The target is Cmr5, a CRISPR type III-B/RAMP module-associated protein from Bacillota.

Target sequence: MPENIDFNCALLGQGLARECDAKLLTDALSVLQEQGLYAFFLYLKVCGKEPGQKMSDECVHFLERIPKDAPLFSNGRNGAVFQKLQKIAESIDDILFARDLLMQALVYARYHAKAKGGDKL

Starting minibinder: QAMSPADQRRLLRYLRYILRKIIARGNRPLSTEELKKALLEAARRYGDFDDESVRRIIDRVLA

In silico complex, binder last:
């Protein structure tokens, strides 16, 4: 099976839904949408507690692997996320593409969290 | 079948990203046809879209 980036967004979303509740997922998506990629990672660090740190780590790992042939984040594991963000900020299109990917993953995560967390009532 | 405007925007941003990486990596300029082929193959790695819609987005990327 060839790489499918949309499916990988869905897999990230499924994983995030296991670690984060629907409120965090919704709030993080709103920050990402309204304020951008830097604000998103800052929000997770300041306001997200342990689940926010797990979301941040999973998103960084995702961007280090996707796309397979040209990952958005460099593979240096020692850089802080904000240094990685400064590197891709050299191109607005790279920032917008990374933002699109994480927004899509968070949309999938919210649906998974609702299916698990009792929206069935 | 038809691409939503959101899907068109996402694919456009992805293909612009891939094009920039192709250009930055290349030691030689690629022909328009080589670029179109590479972008079509890249689009298939994004998701399942019909080829005609994908080619219209590729034309926008290369315009």
């Amino acid at each position: 099976m060839p790489e499918n980036i949309d499916f990988n967004c869905a897999l990230l979303g499924q994983g995030l839904a296991r670690e984060c509740d629907a409120k965090l997922l919704t709030d993080a998506l709103s920050v990402l949408q309204e304020q951008g990629l830097y604000a998103f990672f800052l929000y997770l660090k300041v306001c997200g507690k342990e689940p926010g740190q797990k979301m941040s780590d999973e998103c960084v790992h995702f961007l280090e692997r996707i796309p397979k042939d040209a990952p958005l984040f460099s593979n240096g594991r020692n850089g802080a996320v904000f240094q990685k963000l400064q590197k891709i900020a050299e191109s607005i299109d790279d920032i917008l593409f990374a933002r699109d990917l994480l927004m899509q993953a968070l949309v999938y995560a919210r649906y998974h969290a609702k299916a698990k967390g009792g929206d069935k009532l | 079948q038809a691409m939503s405007p959101a899907d068109q925007r996402r694919l456009l941003r992805y293909l612009r990203y891939i094009l920039r990486k192709i250009i930055a990596r290349g030691n030689r300029p690629l022909s328009t046809e080589e670029l179109k082929k590479a972008l079509l193959e890249a689009a298939r790695r994004y998701g399942d879209f019909d080829d005609e819609s994908v080619r219209r987005i590729i034309d926008r990327v290369l315009a």

All structures and outcomes here are computed predictions, with no experimental check.

Q: What happens when the binder's Lys21 changes to Arg and its Arg44 to Lys?

A: The mutant ranks higher than the starting design and becomes the reference, the best design so far. Position 21, in helix 1, rests against the target's Ala70 with either side chain, while position 44, in helix 2, only grazes the target's Glu3. Binder Arg45 loses its salt bridge to target Asp69. These contacts do not explain the predicted gain.

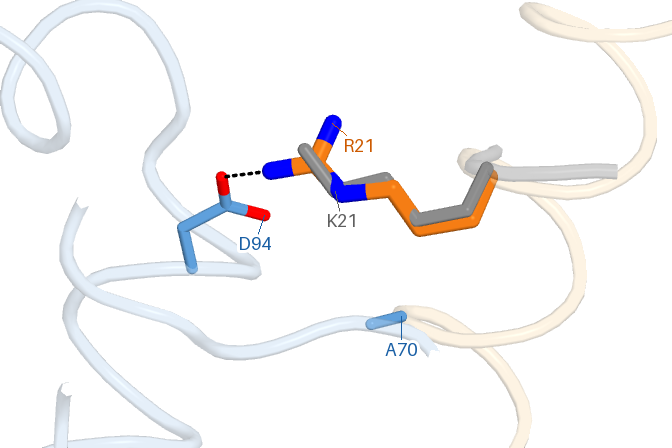
Lys21 to Arg near the target's Ala70 and Asp94, with the old side chain gray, the new one orange and target residues blue. Here and below, any dashes link polar atoms that lie close in one sampled model; the description keeps to bonds found in a majority of the models.

Q: How does the binder fare with Arg10 to Ser and Arg21 back to Lys?

A: The pair is computed to be unfavorable and is dropped. In the reference, Arg10 of helix 1 lies against target Asp100 and hydrogen-bonds to Gln104. Serine is probably too short to do either, but the mutant cannot be placed reliably, and the reversal at 21 may also contribute.

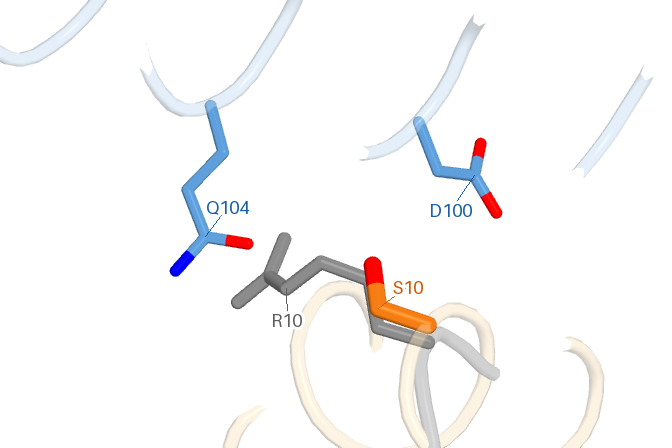
Arg10 to Ser, with the target's Asp100 and Gln104.

Q: What about Arg9 to Gln with Arg20 to Met, both in helix 1?

A: The predicted loss is large, so both arginines stay. Arg9 forms a salt bridge with target Asp100, while Arg20 hydrogen-bonds to target Ser91 and leans on Asp93. The mutant's binding position is uncertain. Removing two positive charges from an acidic neighborhood is a plausible cause.

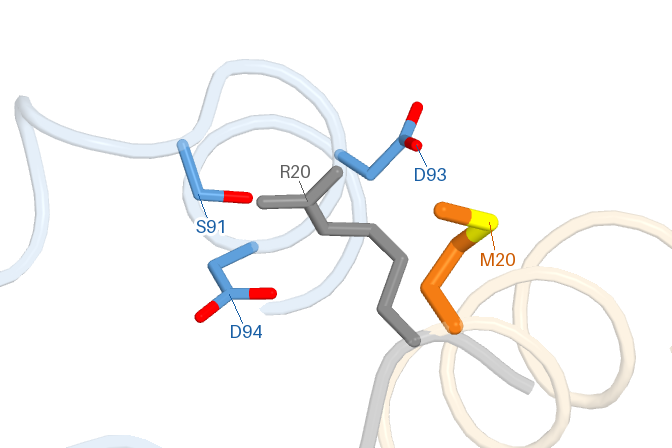
Arg20 to Met, with the target's Ser91, Asp93 and Asp94.

Q: What follows from placing Leu at both Tyr17 and Arg45?

A: This mutant ranks far lower and is discarded. Tyr17, in helix 1, nestles among the target's Pro67, Ala70, Leu72, Asp94 and Phe97 and hydrogen-bonds to the backbone of Ala70 and Pro71. Arg45, in helix 2, touches target Glu3 and makes a backbone hydrogen bond with Ile5. No dependable arrangement emerges for the mutant. Leucine lacks tyrosine's ring and hydroxyl, which may matter, though the two substitutions cannot be separated.

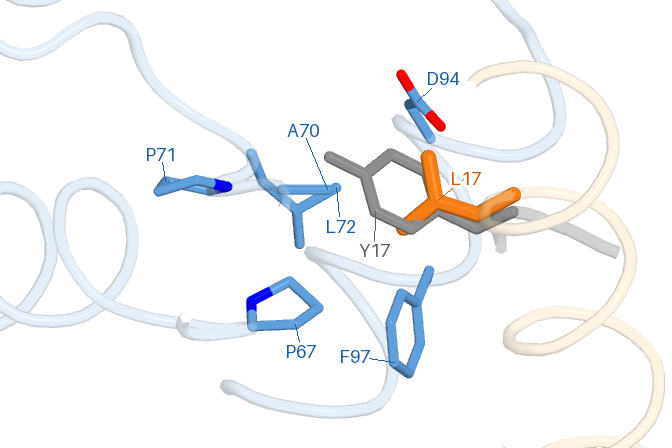
Tyr17 to Leu, with the target's Pro67, Ala70, Pro71, Leu72, Asp94 and Phe97.

Q: What does Gly47 to Ser do in the loop after helix 2?

A: The modelled interface improves, and Ser47 enters the reference. Glycine only brushes the target's Asn4, whereas serine also reaches Asp6 lightly. A small polar side chain may suit this polar edge, although the added contact is faint.

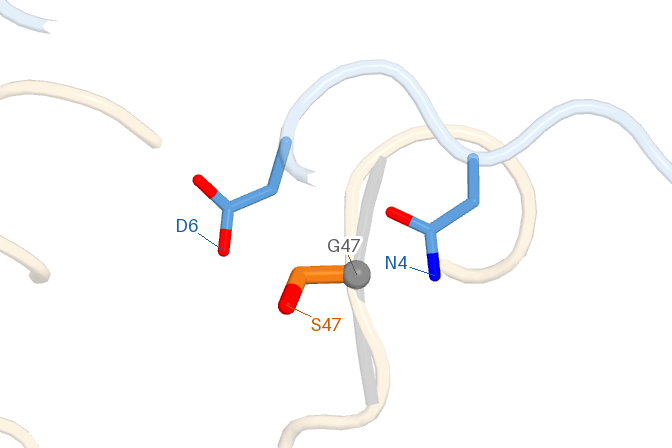
Gly47 to Ser, with the target's Asn4 and Asp6.

Q: What is the effect of Ile18 to Arg together with Thr32 to Arg?

A: The result is a predicted gain, and both are carried forward. Ile18, in helix 1, has no lasting contact with the target, but Arg18 forms a salt bridge with Asp69 in a target loop. Binder Arg45 regains its own bridge to that aspartate. Position 32, in helix 2, makes no consistent contact either way. Charge pairing is the likeliest explanation, though neither substitution is tested alone.

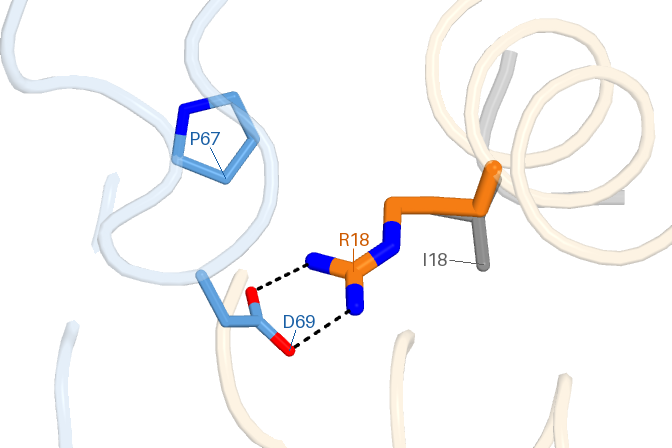
Ile18 to Arg, with the target's Pro67 and Asp69.

Q: How does Asn perform in place of both Arg45 and Asp48?

A: The combination is expected to reduce affinity and is not kept. Asn45 retains the backbone hydrogen bond to target Ile5 and settles against Glu3, but the salt bridge to Asp69 disappears. Loop position 48 skims target Asn4 with either residue. Both substitutions remove a charge, and this mutant cannot show which matters.

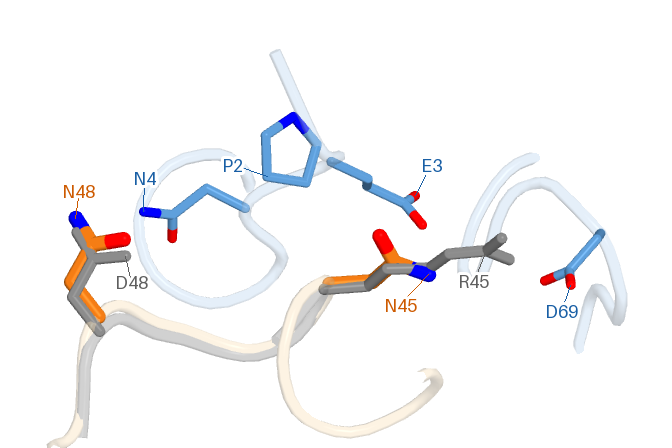
Arg45 to Asn and Asp48 to Asn, with the target's Pro2, Glu3, Asn4 and Asp69.

Q: And if Arg45 to Asn comes with Arg10 to Lys?

A: The modelled interface deteriorates sharply, leaving the reference unchanged. Asn45 again trades the bridge to target Asp69 for contact with Glu3. Lys10 keeps the positive charge but loses arginine's hydrogen bond to target Gln104 and its close contact with Asp100. Arginine's broad guanidinium group may serve here better than lysine's single amino group.

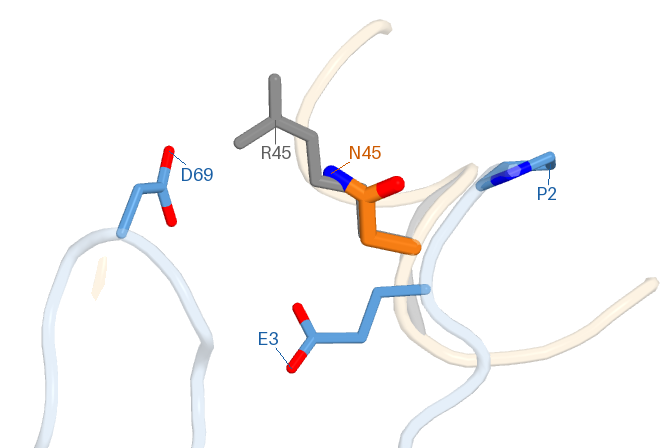
Arg45 to Asn, with the target's Pro2, Glu3 and Asp69.

Q: What comes of Arg13 to Thr with Ser47 to Asn?

A: These substitutions are computed to be favorable, and the mutant becomes the reference. Arg13, in helix 1, lies against target Leu96 and forms a salt bridge with Asp100. Thr13 gives up that bridge and sits against Leu96 and Phe97, a nonpolar patch suited to its methyl group. Asn47 turns serine's faint touch on target Asp6 into close contact and a hydrogen bond. Binder Arg10 loosens its hold on Asp100 and Gln104. The new contacts apparently outweigh those lost, but the credit cannot be divided.

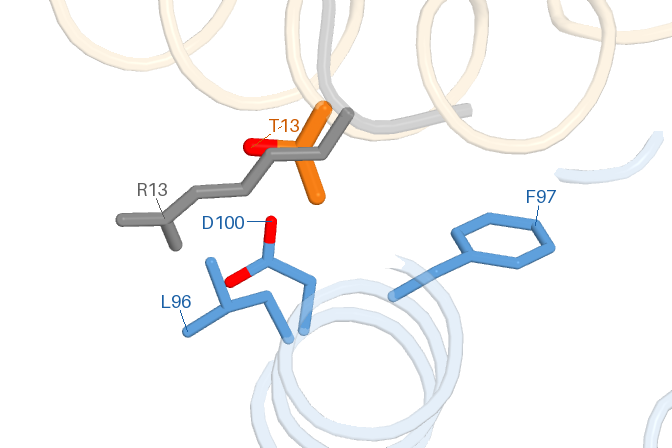
Arg13 to Thr, with the target's Leu96, Phe97 and Asp100.

Q: How do Arg9 to Val and Arg18 to Ser affect the design?

A: They are expected to reduce affinity greatly, and neither is retained. The salt bridges to target Asp100 and Asp69 vanish: Val9 has no regular partner, and Ser18 just grazes target Phe97. The binder shifts, so Thr13 leaves the target's Leu96 and Phe97, and Tyr17 exchanges Pro67 for Leu96. Binder Asp7 also comes near the like-charged target Asp6. The bridges may help hold helix 1 in register.

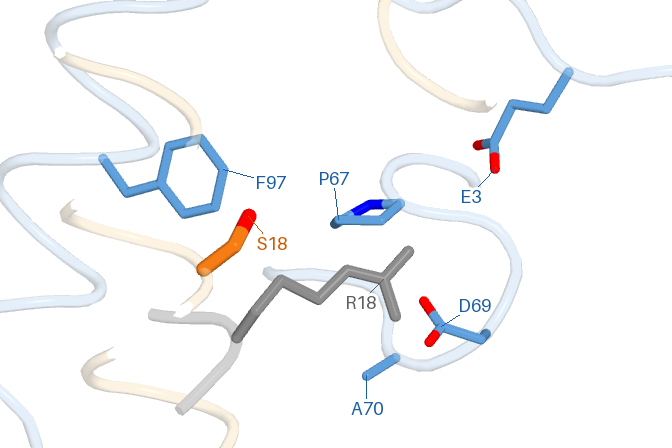
Arg18 to Ser, with the target's Glu3, Pro67, Asp69, Ala70 and Phe97.

Q: What about Arg18 to Glu with Arg45 to Pro?

A: The mutant ranks far below the reference and is set aside. Its placement is unreliable, so any explanation is inference. Glu18 would face target Asp69 with a repelling charge. Proline lacks an amide hydrogen and could distort helix 2 where position 45 bonds to the backbone of target Ile5.

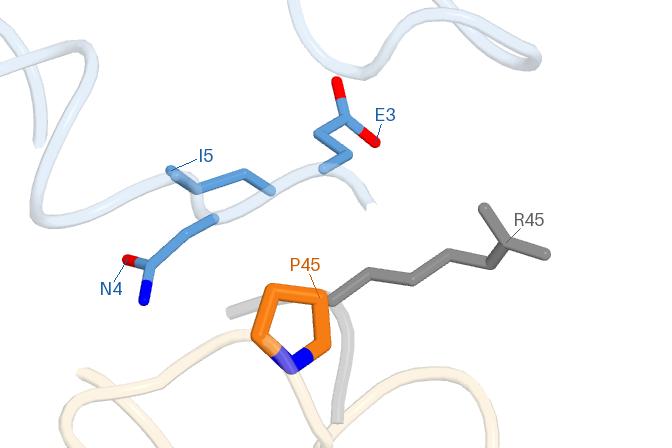
Arg45 to Pro, laid onto the earlier design's pose, with the target's Glu3, Asn4 and Ile5.

Q: What does Arg45 to Asn do alone?

A: It brings a predicted loss, so Arg45 stays. The backbone bond to target Ile5 survives, and Asn45 adds contact with Glu3. In this reference Arg45 shows no salt bridge to target Asp69, so the contacts leave the result unexplained. Arginine's longer-range attraction to acidic residues, or its greater preference for helices, could be responsible.

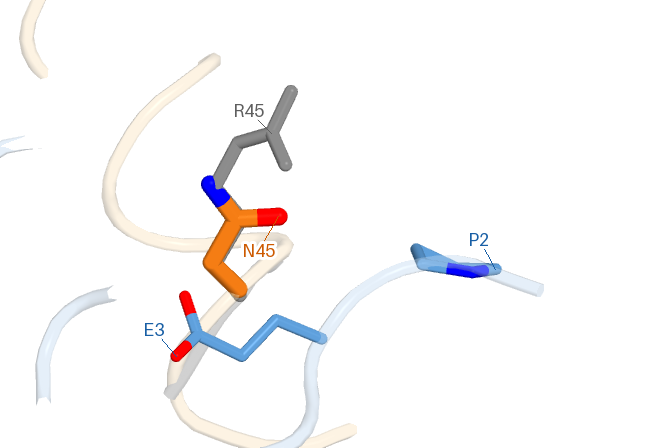
Arg45 to Asn, with the target's Pro2 and Glu3.

Q: And Asp48 to Asn alone?

A: The ranking is essentially unchanged, and the reference keeps Asp48. Both side chains only skim target Asn4, while binder Arg20 moves its packing from target Ser91 to Asp93. Charge at 48 seems to matter little, suggesting that position 45 drove the earlier predicted loss when both became Asn.

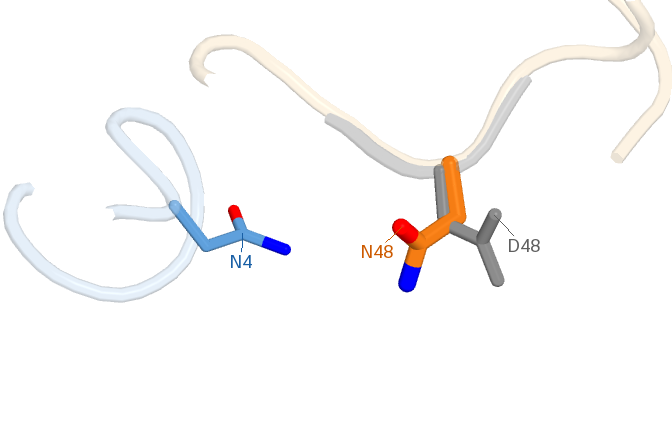
Asp48 to Asn, with the target's Asn4.

Q: How does the binder respond to Ala38 to Glu in helix 2?

A: The substitution is computed to be strongly unfavorable and is dropped. Neither residue makes sustained contact with the target, so the interface offers no explanation. A larger, charged side chain might disturb the packing of the binder's own helices.

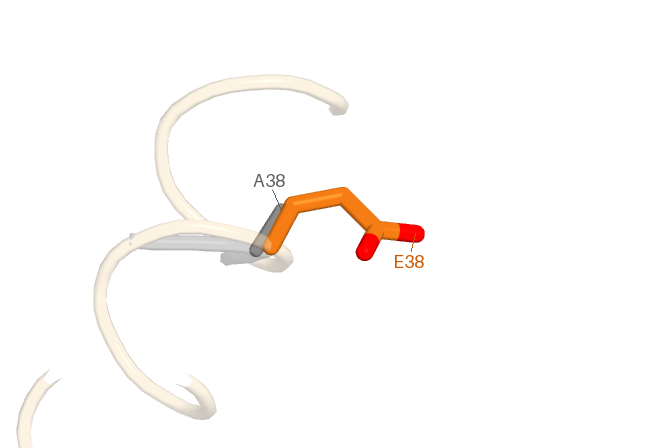
Ala38 to Glu, with no target residue near enough to be drawn.

Q: What happens with Phe replacing both Tyr17 and Arg18?

A: The mutant ranks much lower and is not adopted. No trustworthy binding position is found. Phe17 would keep the ring but lack the hydroxyl for hydrogen bonding to the backbone of target Ala70, and Phe18 could not form a salt bridge with Asp69. Either or both may be responsible.

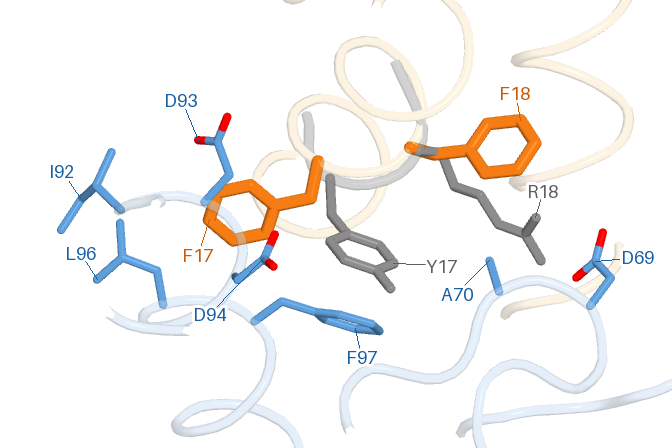
Tyr17 to Phe and Arg18 to Phe, laid onto the earlier design's pose, with target residues including Asp69, Ala70, Asp94 and Phe97.

Q: What does Arg10 to Lys do by itself?

A: It is expected to reduce affinity, and Arg10 remains. In this reference, arginine only brushes target Asp100 and Gln104, just as lysine does. The contacts do not account for the difference, but positive charge alone seems insufficient.

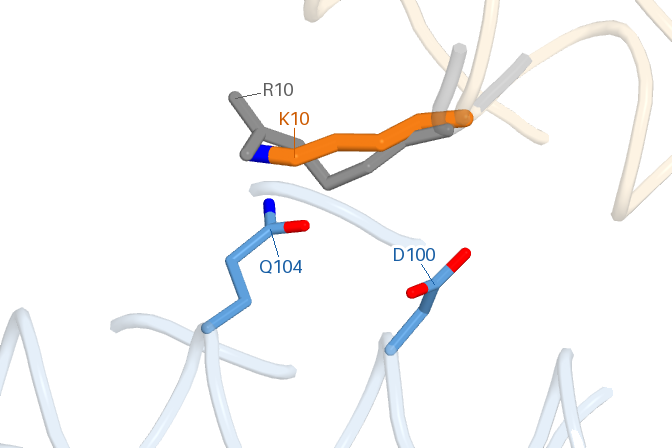
Arg10 to Lys, with the target's Asp100 and Gln104.

The best design overall carries Thr13, Arg18, Arg21, Arg32, Lys44 and Asn47. It ranks far higher than the start, and its interface is predicted with confidence.

Best design: QAMSPADQRRLLTYLRYRLRRIIARGNRPLSREELKKALLEAAKRYNDFDDESVRRIIDRVLA

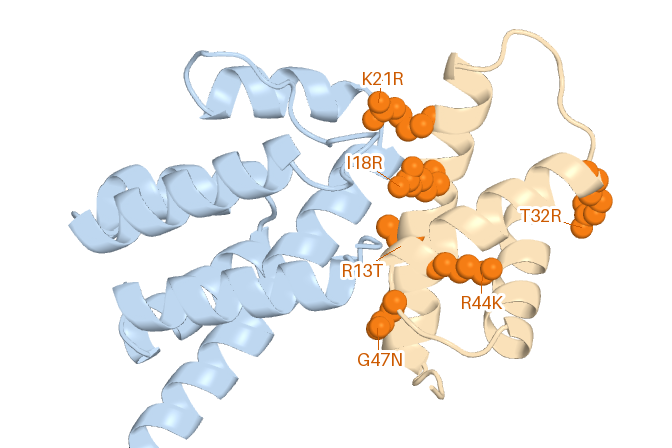
The whole final complex, with the target pale blue, the binder pale orange and side chains that differ from the start as orange spheres.

The predictions favor a binder whose first helix covers the target's nonpolar patch and meets the surrounding aspartates with arginines. Binder Thr13 sits on Leu96 and Phe97, Tyr14 on Ile5 and Phe97, and Tyr17 among Pro67, Leu72, Asp94 and Phe97 while bonding to the Ala70 backbone. Binder Arg9, Arg18 and Arg20 pair with target Asp100, Asp69 and Asp94, and Arg21 also bonds to the Ala70 backbone. Near the target's N-terminus, binder Arg45 and Tyr46 make backbone hydrogen bonds to Ile5 and, for Tyr46, Asp6, while a polar Asn47 engages Asp6.

Taken singly, the predictions disfavor Lys at binder position 10, Asn at 45 and especially Glu at 38, while Asp and Asn serve about equally at 48. They also argue against replacing Tyr17 or the arginines at 9, 18 and 20, although that evidence comes only from paired substitutions.